A helical minibinder against Blastocystis Rpp30

The surface this binder covers on Rpp30, a ribonuclease P subunit from Blastocystis, is made largely of loops, with a few helix and strand residues alongside. It offers a mixture of hydrophobic side chains, polar groups and accessible backbone.

The target sequence, which may represent a single domain of the protein: MERYTKEKTFAIIDEKLKSIREKFQKDQQMDMAEFYDLFTRSNELIHVVDCRSQEEFDECHISGAYTLADYYGHTEWRGLPIRAFFYSRIGERSAAAVEEALKQGIKAYNVNGGLIEWLHYNGYCDFKDDGEEKRVNVVDKEFAPMVPEGMTPVFRED

The starting design, a minibinder of 92 residues: MEELIKEILEAFKDLEEYSEAEENEALKEIKEYMKKKGFKTPEEIQAFLEKVVKELKEFFKKNNLDEKFLFLLINELIEIYYEMVREIKKKQ

Predicted complex (target, then binder):
């Protein structure tokens, strides 16, 4: 399968996120360049929350991420100063999760670009089977060419 | 505090493989230190653990260690953060 360039992938994602970015204040969202720098260079203790399905998470996720269910299973999160960064495939599903988290008083941020942009930054991921094949479940075939070279997109054939 | 962390990290420097026993002992020592310091707020706990994160990142970079293990350790520090917050709430 022929892959999009990084530039084409980011342009497609930016267009899809246009209305979502308008929903959030600066302290409620973060673009991938800044999030990657925060994750790798900052000493800040942050929570990273995967808002995708368990099946997607099991195949590949940002290193150290909690599933949405596991994150809410912690009774201590309410009122804590630690920031929580919510991500999904590109930032669409996580936007709804951030809206809900903000209502509950969580310091929540939507990560624009999600897992796909994270992969293009060579961000650290936990892969199923210790990454023997580096499978990335994107669910929909439309997103398969957005997965970087060297990784195997998994999607529904319908 | 810095000296305790450096001693713990130096023990990891000589290991060719990940050691769950050494990691558990190091985490236990960090928790015991924090209990003795008597932190009163989640913010104090966070500030201390962020210093630990800084030392871990510098240590892994300086010794060219596999960063996969760095992120595993950072997850354990997040769990310690929650554990310490629970202890504070029990006293209130």
């Amino acid at each position: 399968m022929e892959r999009y360039t990084k530039e084409k992938t980011f342009a497609i994602i930016d267009e899809k996120l246009k209305s979502i970015r308008e929903k959030f204040q600066k302290d409620q969202q973060m673009d991938m360049a800044e999030f990657y720098d925060l994750f790798t260079r900052s000493n800040e203790l942050i929570h990273v929350v995967d808002c995708r399905s368990q099946e997607e998470f099991d195949e590949c996720h940002i290193s150290g991420a909690y599933t949405l269910a596991d994150y809410y299973g912690h009774t201590e999160w309410r009122g804590l100063p630690i920031r929580a960064f919510f991500y999904s495939r590109i930032g669409e599903r996580s936007a709804a999760a951030v809206e809900e988290a903000l209502k509950q008083g969580i310091k929540a941020y939507n990560v624009n670009g999600g897992l796909i942009e994270w992969l293009h930054y060579n961000g650290y991921c936990d892969f199923k089977d210790d990454g023997e094949e580096k499978r990335v479940n994107v669910v929909d075939k439309e997103f398969a060419p957005m997965v970087p070279e060297g990784m195997t997109p998994v999607f529904r054939e319908d | 505090m810095e000296e305790l962390i450096k001693e713990i990290l130096e023990a990891f420097k000589d290991l060719e493989e990940y050691s769950e026993a050494e990691e558990n002992e190091a985490l236990k020592e960090i928790k015991e230190y924090m209990k003795k310091k008597g932190f009163k707020t989640p913010e104090e706990i966070q500030a201390f653990l962020e210093k630990v994160v800084k030392e871990l990142k510098e240590f892994f970079k300086k010794n060219n260690l596999d960063e996969k293990f760095l992120f595993l350790l950072i997850n354990e520090l997040i769990e310690i953060y929650y554990e310490m917050v629970r202890e504070i709430k029990k006293k209130q």

All structures and outcomes here come from computational prediction, and none has been confirmed by experiment.

The binder meets the target with its third and fourth helices. Helix 3 runs along the target's Phe39 to Leu45 stretch and reaches Pro81, while helix 4 extends from target Tyr124, past Gly64, to Glu76 and Leu80. Each variant is a mutation of the binder, made on the best design so far, the baseline, and compared with it.

The mutation p.Val85Ser is predicted to be advantageous. Near the end of helix 4, the valine rests against target Glu76 and Leu80, whereas serine only grazes Leu80. Elsewhere, binder Asn75 gains a hydrogen bond to the backbone of target Gly64 and binder Tyr82 meets target Trp77, while the binder's Pro42 and Leu49 lose contact with the target's Pro81 and Leu45, respectively. The smaller side chain may let helix 4 settle differently. Ser85 is carried forward.

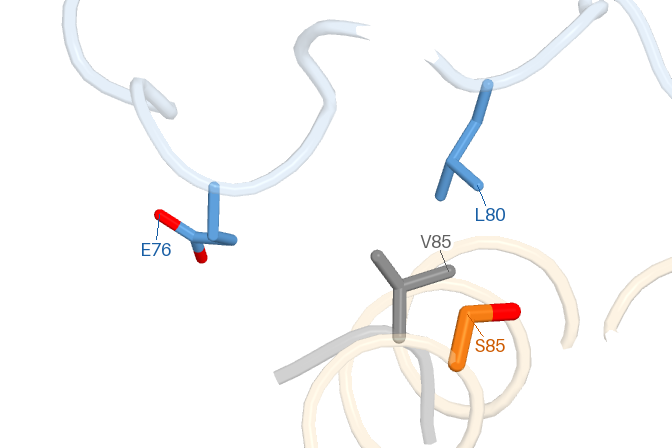
The p.Val85Ser site, with the old side chain in gray, the new one in orange, and target Glu76 and Leu80 in blue. Dashes in these pictures mark polar contacts in a single prediction; the text counts only contacts that most of the models share.

With p.Gln46Met, in helix 3, predicted affinity stays about level. The baseline glutamine only brushes target Leu45 and Pro81, while methionine lies against Leu45 and Ile82. Binder Leu49 and Tyr81 also gain contacts, but binder Glu50 loses its packing with target Asn43 and Leu45 and its hydrogen bond to the Leu45 backbone. The gains and losses may cancel, and Gln46 stays.

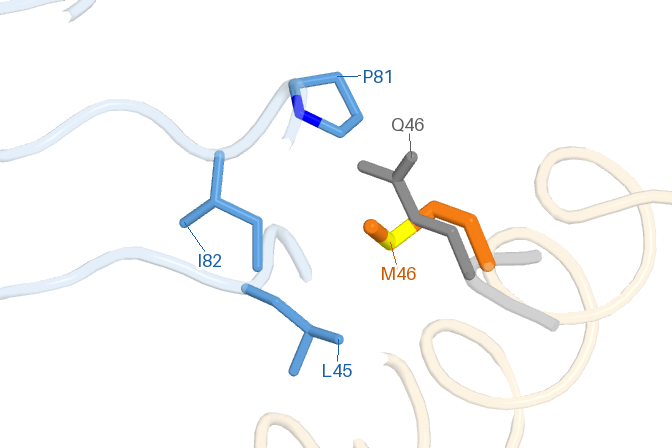
A close-up of p.Gln46Met beside target Leu45, Pro81 and Ile82.

Further along helix 3, p.Val53Ile is predicted to be tolerated, with no real change. Isoleucine keeps the valine's contact with target Asn43 and also reaches Leu45. There seems to be room for an extra carbon, but the added contact brings no clear benefit, so the baseline keeps valine.

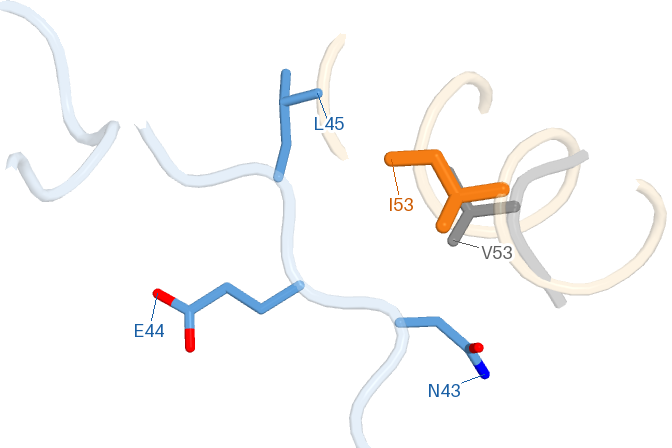
The p.Val53Ile mutation with target Asn43, Glu44 and Leu45.

The modelled interface deteriorates sharply with p.Asn75Trp. In the middle of helix 4, the asparagine sits against target Gly64 and hydrogen-bonds to its backbone. Tryptophan touches both Gly64 and target Tyr66 but loses that bond. A glycine leaves its backbone open to a compact amide, and a bulky ring is probably a poor substitute.

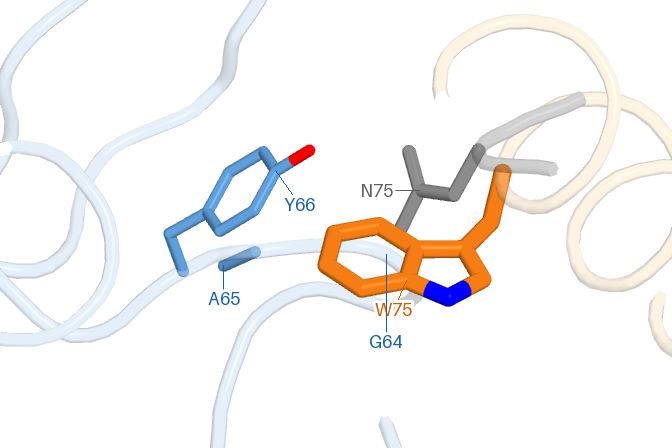
Target Gly64, Ala65 and Tyr66 around p.Asn75Trp.

Back at binder position 85, p.Ser85Met is computed to be unfavorable. Methionine, like serine, makes only glancing contact with target Leu80, and binder Leu49 regains target Leu45. These contacts do not explain the decline, although serine's lead over both valine and methionine suggests a preference for something small or polar.

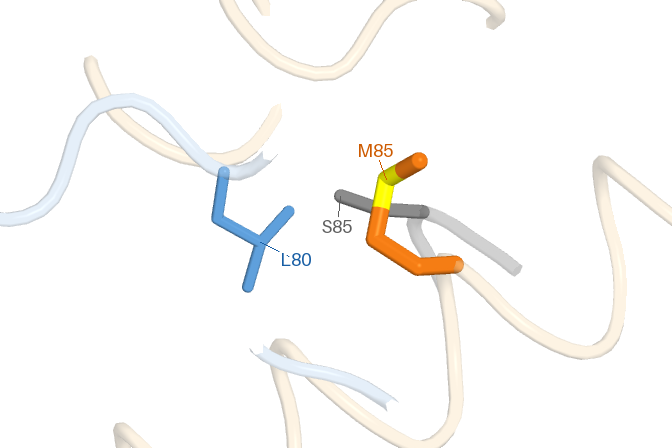
The p.Ser85Met mutation next to target Leu80.

Predicted affinity falls with p.Val53Thr. Threonine has nearly the shape of valine and still contacts target Asn43, but it replaces a methyl group with a hydroxyl. Since isoleucine is tolerated here, the likely issue is polarity: a hydroxyl sheltered in an interface gives up water and may find no partner in return.

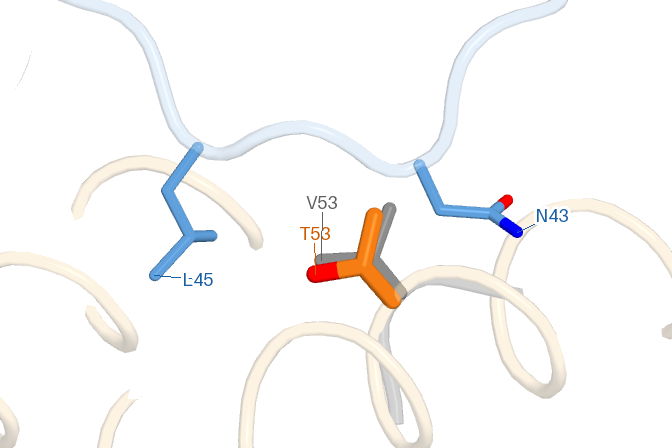
A view of p.Val53Thr with target Asn43 and Leu45.

The mutation p.Glu50Asp is predicted to diminish binding greatly. From helix 3, the glutamate lies along target Asn43, Glu44 and Leu45 and hydrogen-bonds to the Leu45 backbone. The aspartate variant cannot be placed reliably on the target, so its contacts are unknown. The charge is unchanged, which points to reach: a side chain one methylene shorter may miss the backbone amide.

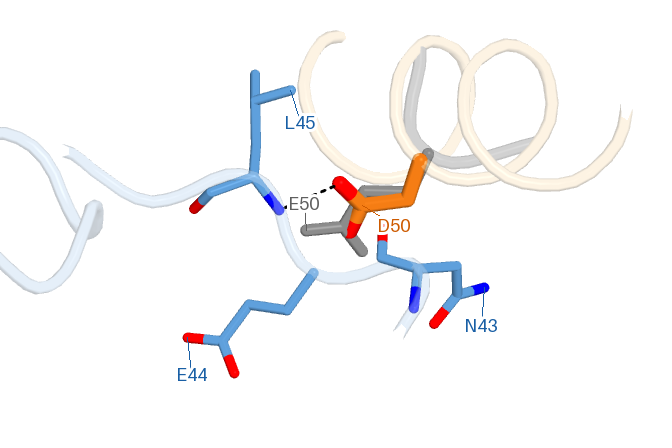
The p.Glu50Asp site alongside target Asn43, Glu44 and Leu45.

Also in helix 3, p.Lys57His is predicted to be severely damaging. The baseline lysine donates hydrogen bonds to the backbone of target Phe39 and Ser42, where a helix gives way to a loop. Free carbonyls at the end of a helix are natural partners for an ammonium group. With histidine, which is shorter and mostly neutral, no dependable binding arrangement emerges.

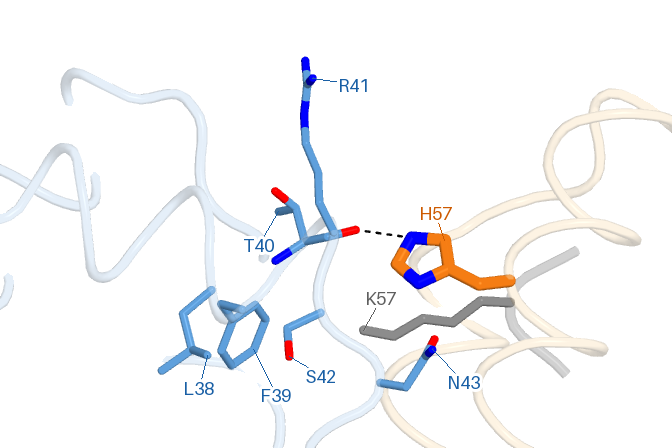
A close-up of p.Lys57His with the target stretch from Leu38 to Asn43.

At the same position, p.Lys57Tyr is computed to be strongly unfavorable. The binder's placement is again uncertain, leaving no new contacts to interpret. Tyrosine is long and can donate a hydrogen bond, but its rigid, uncharged ring presumably cannot bridge the carbonyls of target Phe39 and Ser42 as lysine does.

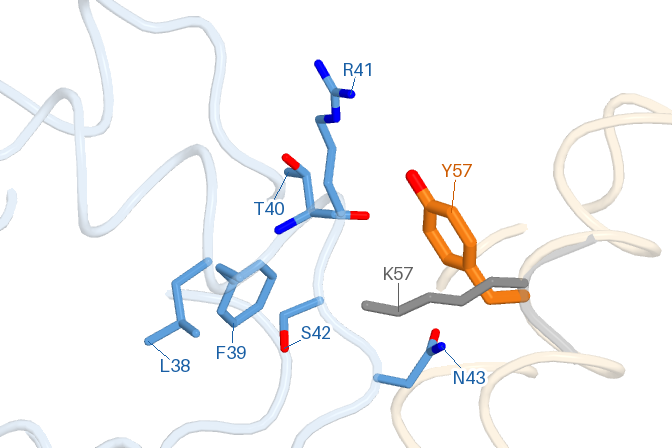
The p.Lys57Tyr variant laid onto the earlier design's pose, with target Leu38 to Asn43.

With p.Tyr81Thr, predicted affinity falls steeply. This helix 4 tyrosine covers a hydrophobic cluster formed by target Leu45, Leu80 and Ile82, and threonine scarcely reaches any of them. The simplest reading is that the patch needs a large side chain to bury it.

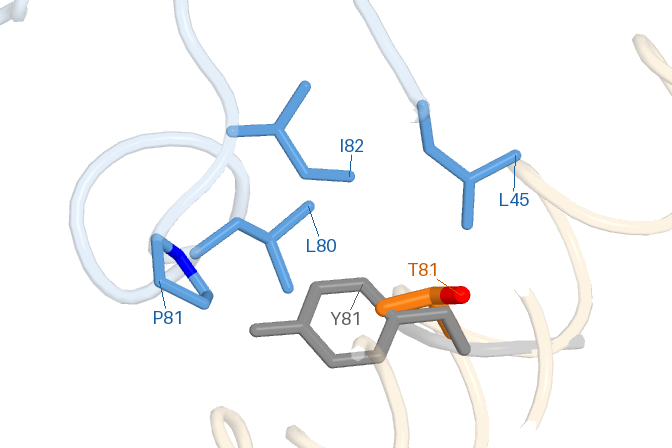
Target Leu45, Leu80, Pro81 and Ile82 around p.Tyr81Thr.

The charge reversal p.Lys57Glu is predicted to be highly damaging, and it yields no trustworthy model of the complex. A carboxylate cannot donate the lysine's hydrogen bonds to target Phe39 and Ser42, and would probably be repelled by their carbonyls. Taken with histidine and tyrosine, this suggests that the site needs a long, flexible, positively charged donor.

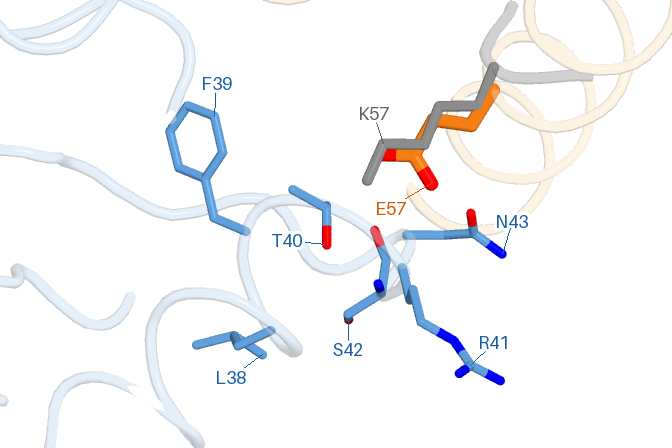
The p.Lys57Glu variant superimposed on the earlier design's pose, beside target Leu38 to Asn43.

The modelled interface deteriorates with p.Lys54Leu. This helix 3 lysine leans on target Asn43, which leucine only skims. A new backbone hydrogen bond between binder Glu50 and target Asn43 does not make up the difference. A flexible chain with a polar tip may simply suit this polar neighbor better than a branched hydrocarbon.

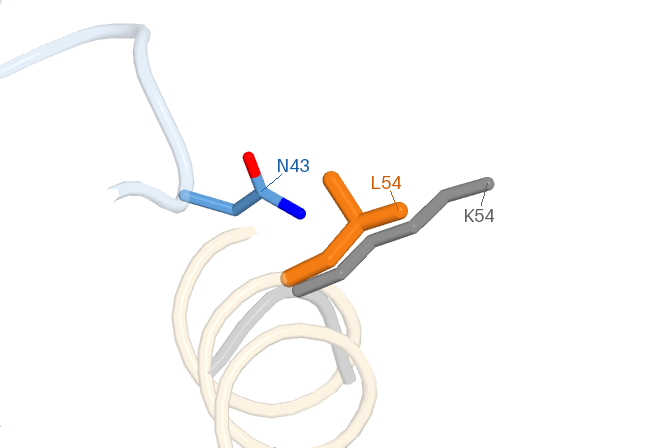
The p.Lys54Leu mutation beside target Asn43.

In helix 4, p.Asn75Ile is predicted to diminish binding substantially. Isoleucine remains against target Gly64 but cannot hydrogen-bond to its backbone. It is much closer to asparagine in size than tryptophan is, yet both fare badly, so the missing bond is a likelier common cause than bulk alone.

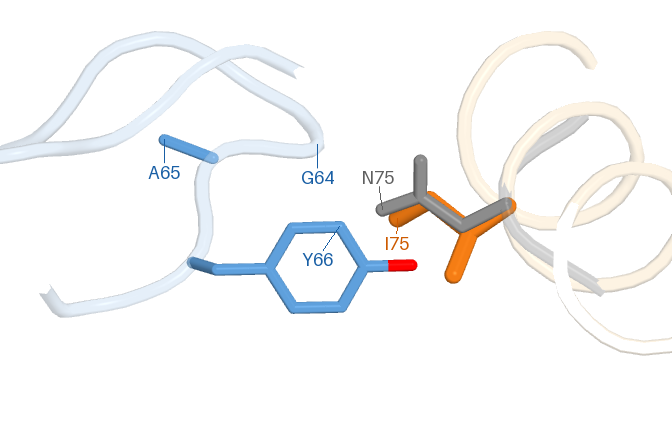
A view of p.Asn75Ile with target Gly64, Ala65 and Tyr66.

Predicted affinity rises with p.Glu67Gln. Near the start of helix 4, glutamate and glutamine both rest on target Tyr124, and the contact gained is a distant one, between binder Arg86 and target Glu76. Removing a negative charge may help in the neighborhood of target Asp126, but the contacts do not establish a cause. Gln67 joins Ser85 in the baseline.

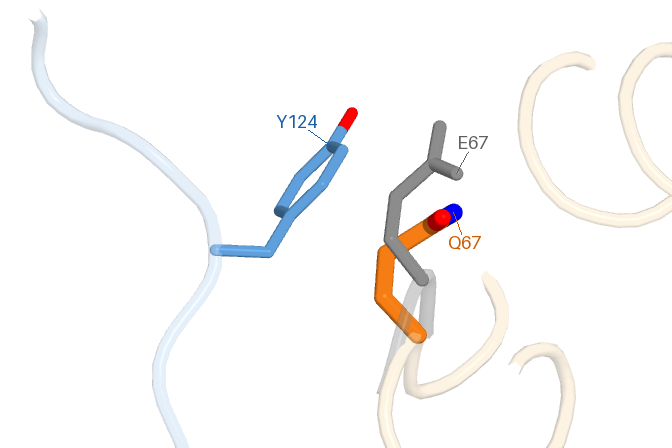
The p.Glu67Gln site with target Tyr124.

The same exchange further along helix 4, p.Glu79Gln, is computed to be roughly neutral. In the current baseline, the glutamate touches target Trp77 and sits close to the like charge of target Glu76. Glutamine removes that pairing but only brushes target His74, Glu76 and Trp77. Lost packing may offset the electrostatic relief, and Glu79 is retained.

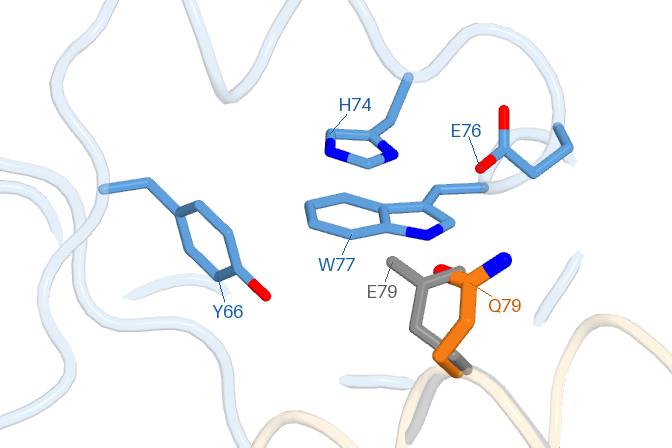
Target Tyr66, His74, Glu76 and Trp77 around p.Glu79Gln.

The mutation p.Phe71Met is predicted to be tolerated, with little effect either way. This helix 4 phenylalanine nestles among target Phe39, Ser63 and Tyr124, and methionine keeps Phe39 and Ser63 while giving up Tyr124. Binder Glu79 also loses both its closeness to target Glu76 and its contact with Trp77. A flexible hydrophobic chain appears adequate here, but the baseline is unchanged.

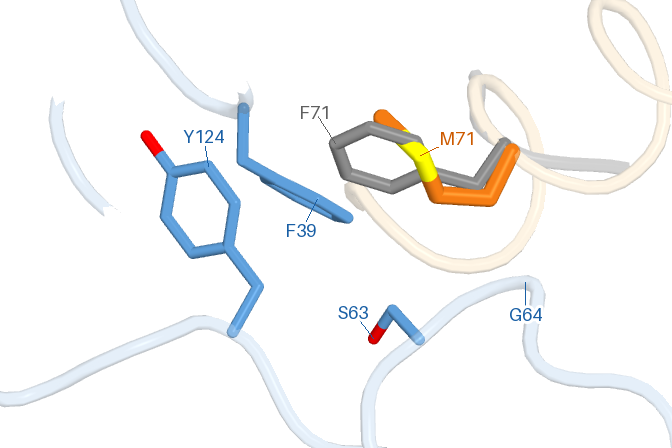
A close-up of p.Phe71Met with target Phe39, Ser63, Gly64 and Tyr124.

At that same position, p.Phe71Tyr is predicted to boost binding. The ring keeps its contacts with target Phe39, Ser63 and Tyr124, and the new hydroxyl hydrogen-bonds to the Phe39 backbone. Adding a bond while preserving the ring's fit plausibly outweighs the contacts lost between binder Glu79 and target Trp77 and between binder Ser85 and target Leu80. Tyr71 is kept.

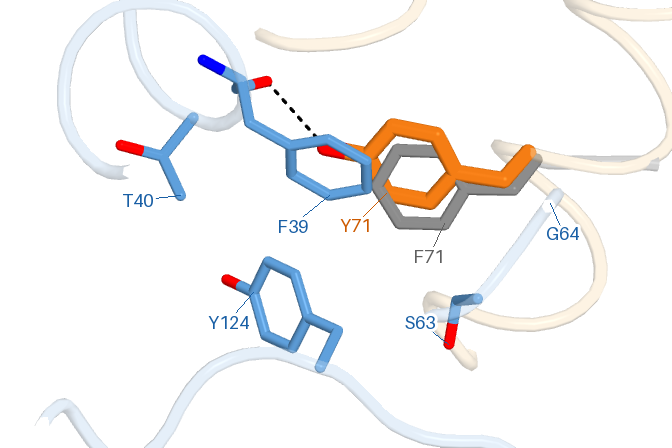
The p.Phe71Tyr mutation among target Phe39, Thr40, Ser63, Gly64 and Tyr124.

The best design overall is p.Glu67Gln + p.Phe71Tyr + p.Val85Ser, with every change in helix 4. Its modelled interface improves greatly on the starting one and is predicted with confidence.

Its sequence: MEELIKEILEAFKDLEEYSEAEENEALKEIKEYMKKKGFKTPEEIQAFLEKVVKELKEFFKKNNLDQKFLYLLINELIEIYYEMSREIKKKQ

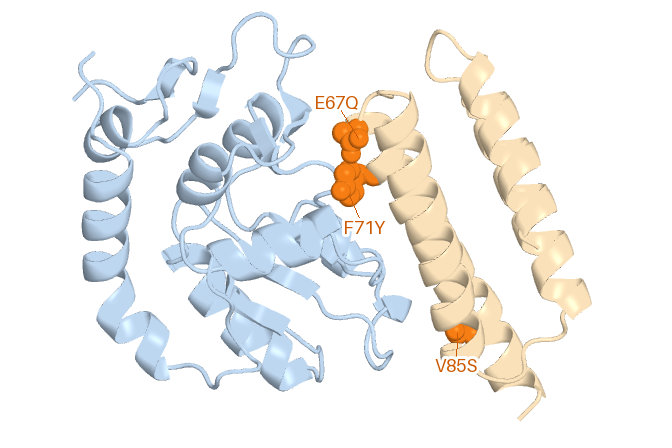
The whole final complex, with the target in pale blue, the binder in pale orange, and the side chains of p.Glu67Gln + p.Phe71Tyr + p.Val85Ser as orange spheres.

On this surface of Rpp30, the predictions favor side chains that hydrogen-bond to the target's backbone. The binder supplies Glu50 for target Leu45, Lys57 for target Phe39 and Ser42, Asn75 for target Gly64, and Tyr71 for target Phe39. They also favor a large ring at binder position 81 over the target's Leu45, Leu80 and Ile82. In the final model, binder Tyr82 hydrogen-bonds to target His47 and binder Arg86 forms a salt bridge with target Glu76, though no variant tests either.

Around that core, the preferred binder residues are a nonpolar valine or isoleucine at 53, lysine over leucine at 54, a neutral amide at 67 and a small serine at 85. The predictions argue against shortening Glu50, replacing Lys57 with a ring or an acid, making position 75 hydrophobic, or shrinking Tyr81. Extra hydrophobic contact at 46 or 53 brings no clear predicted gain, so matching reach and hydrogen-bonding chemistry to the target's backbone looks like the first priority.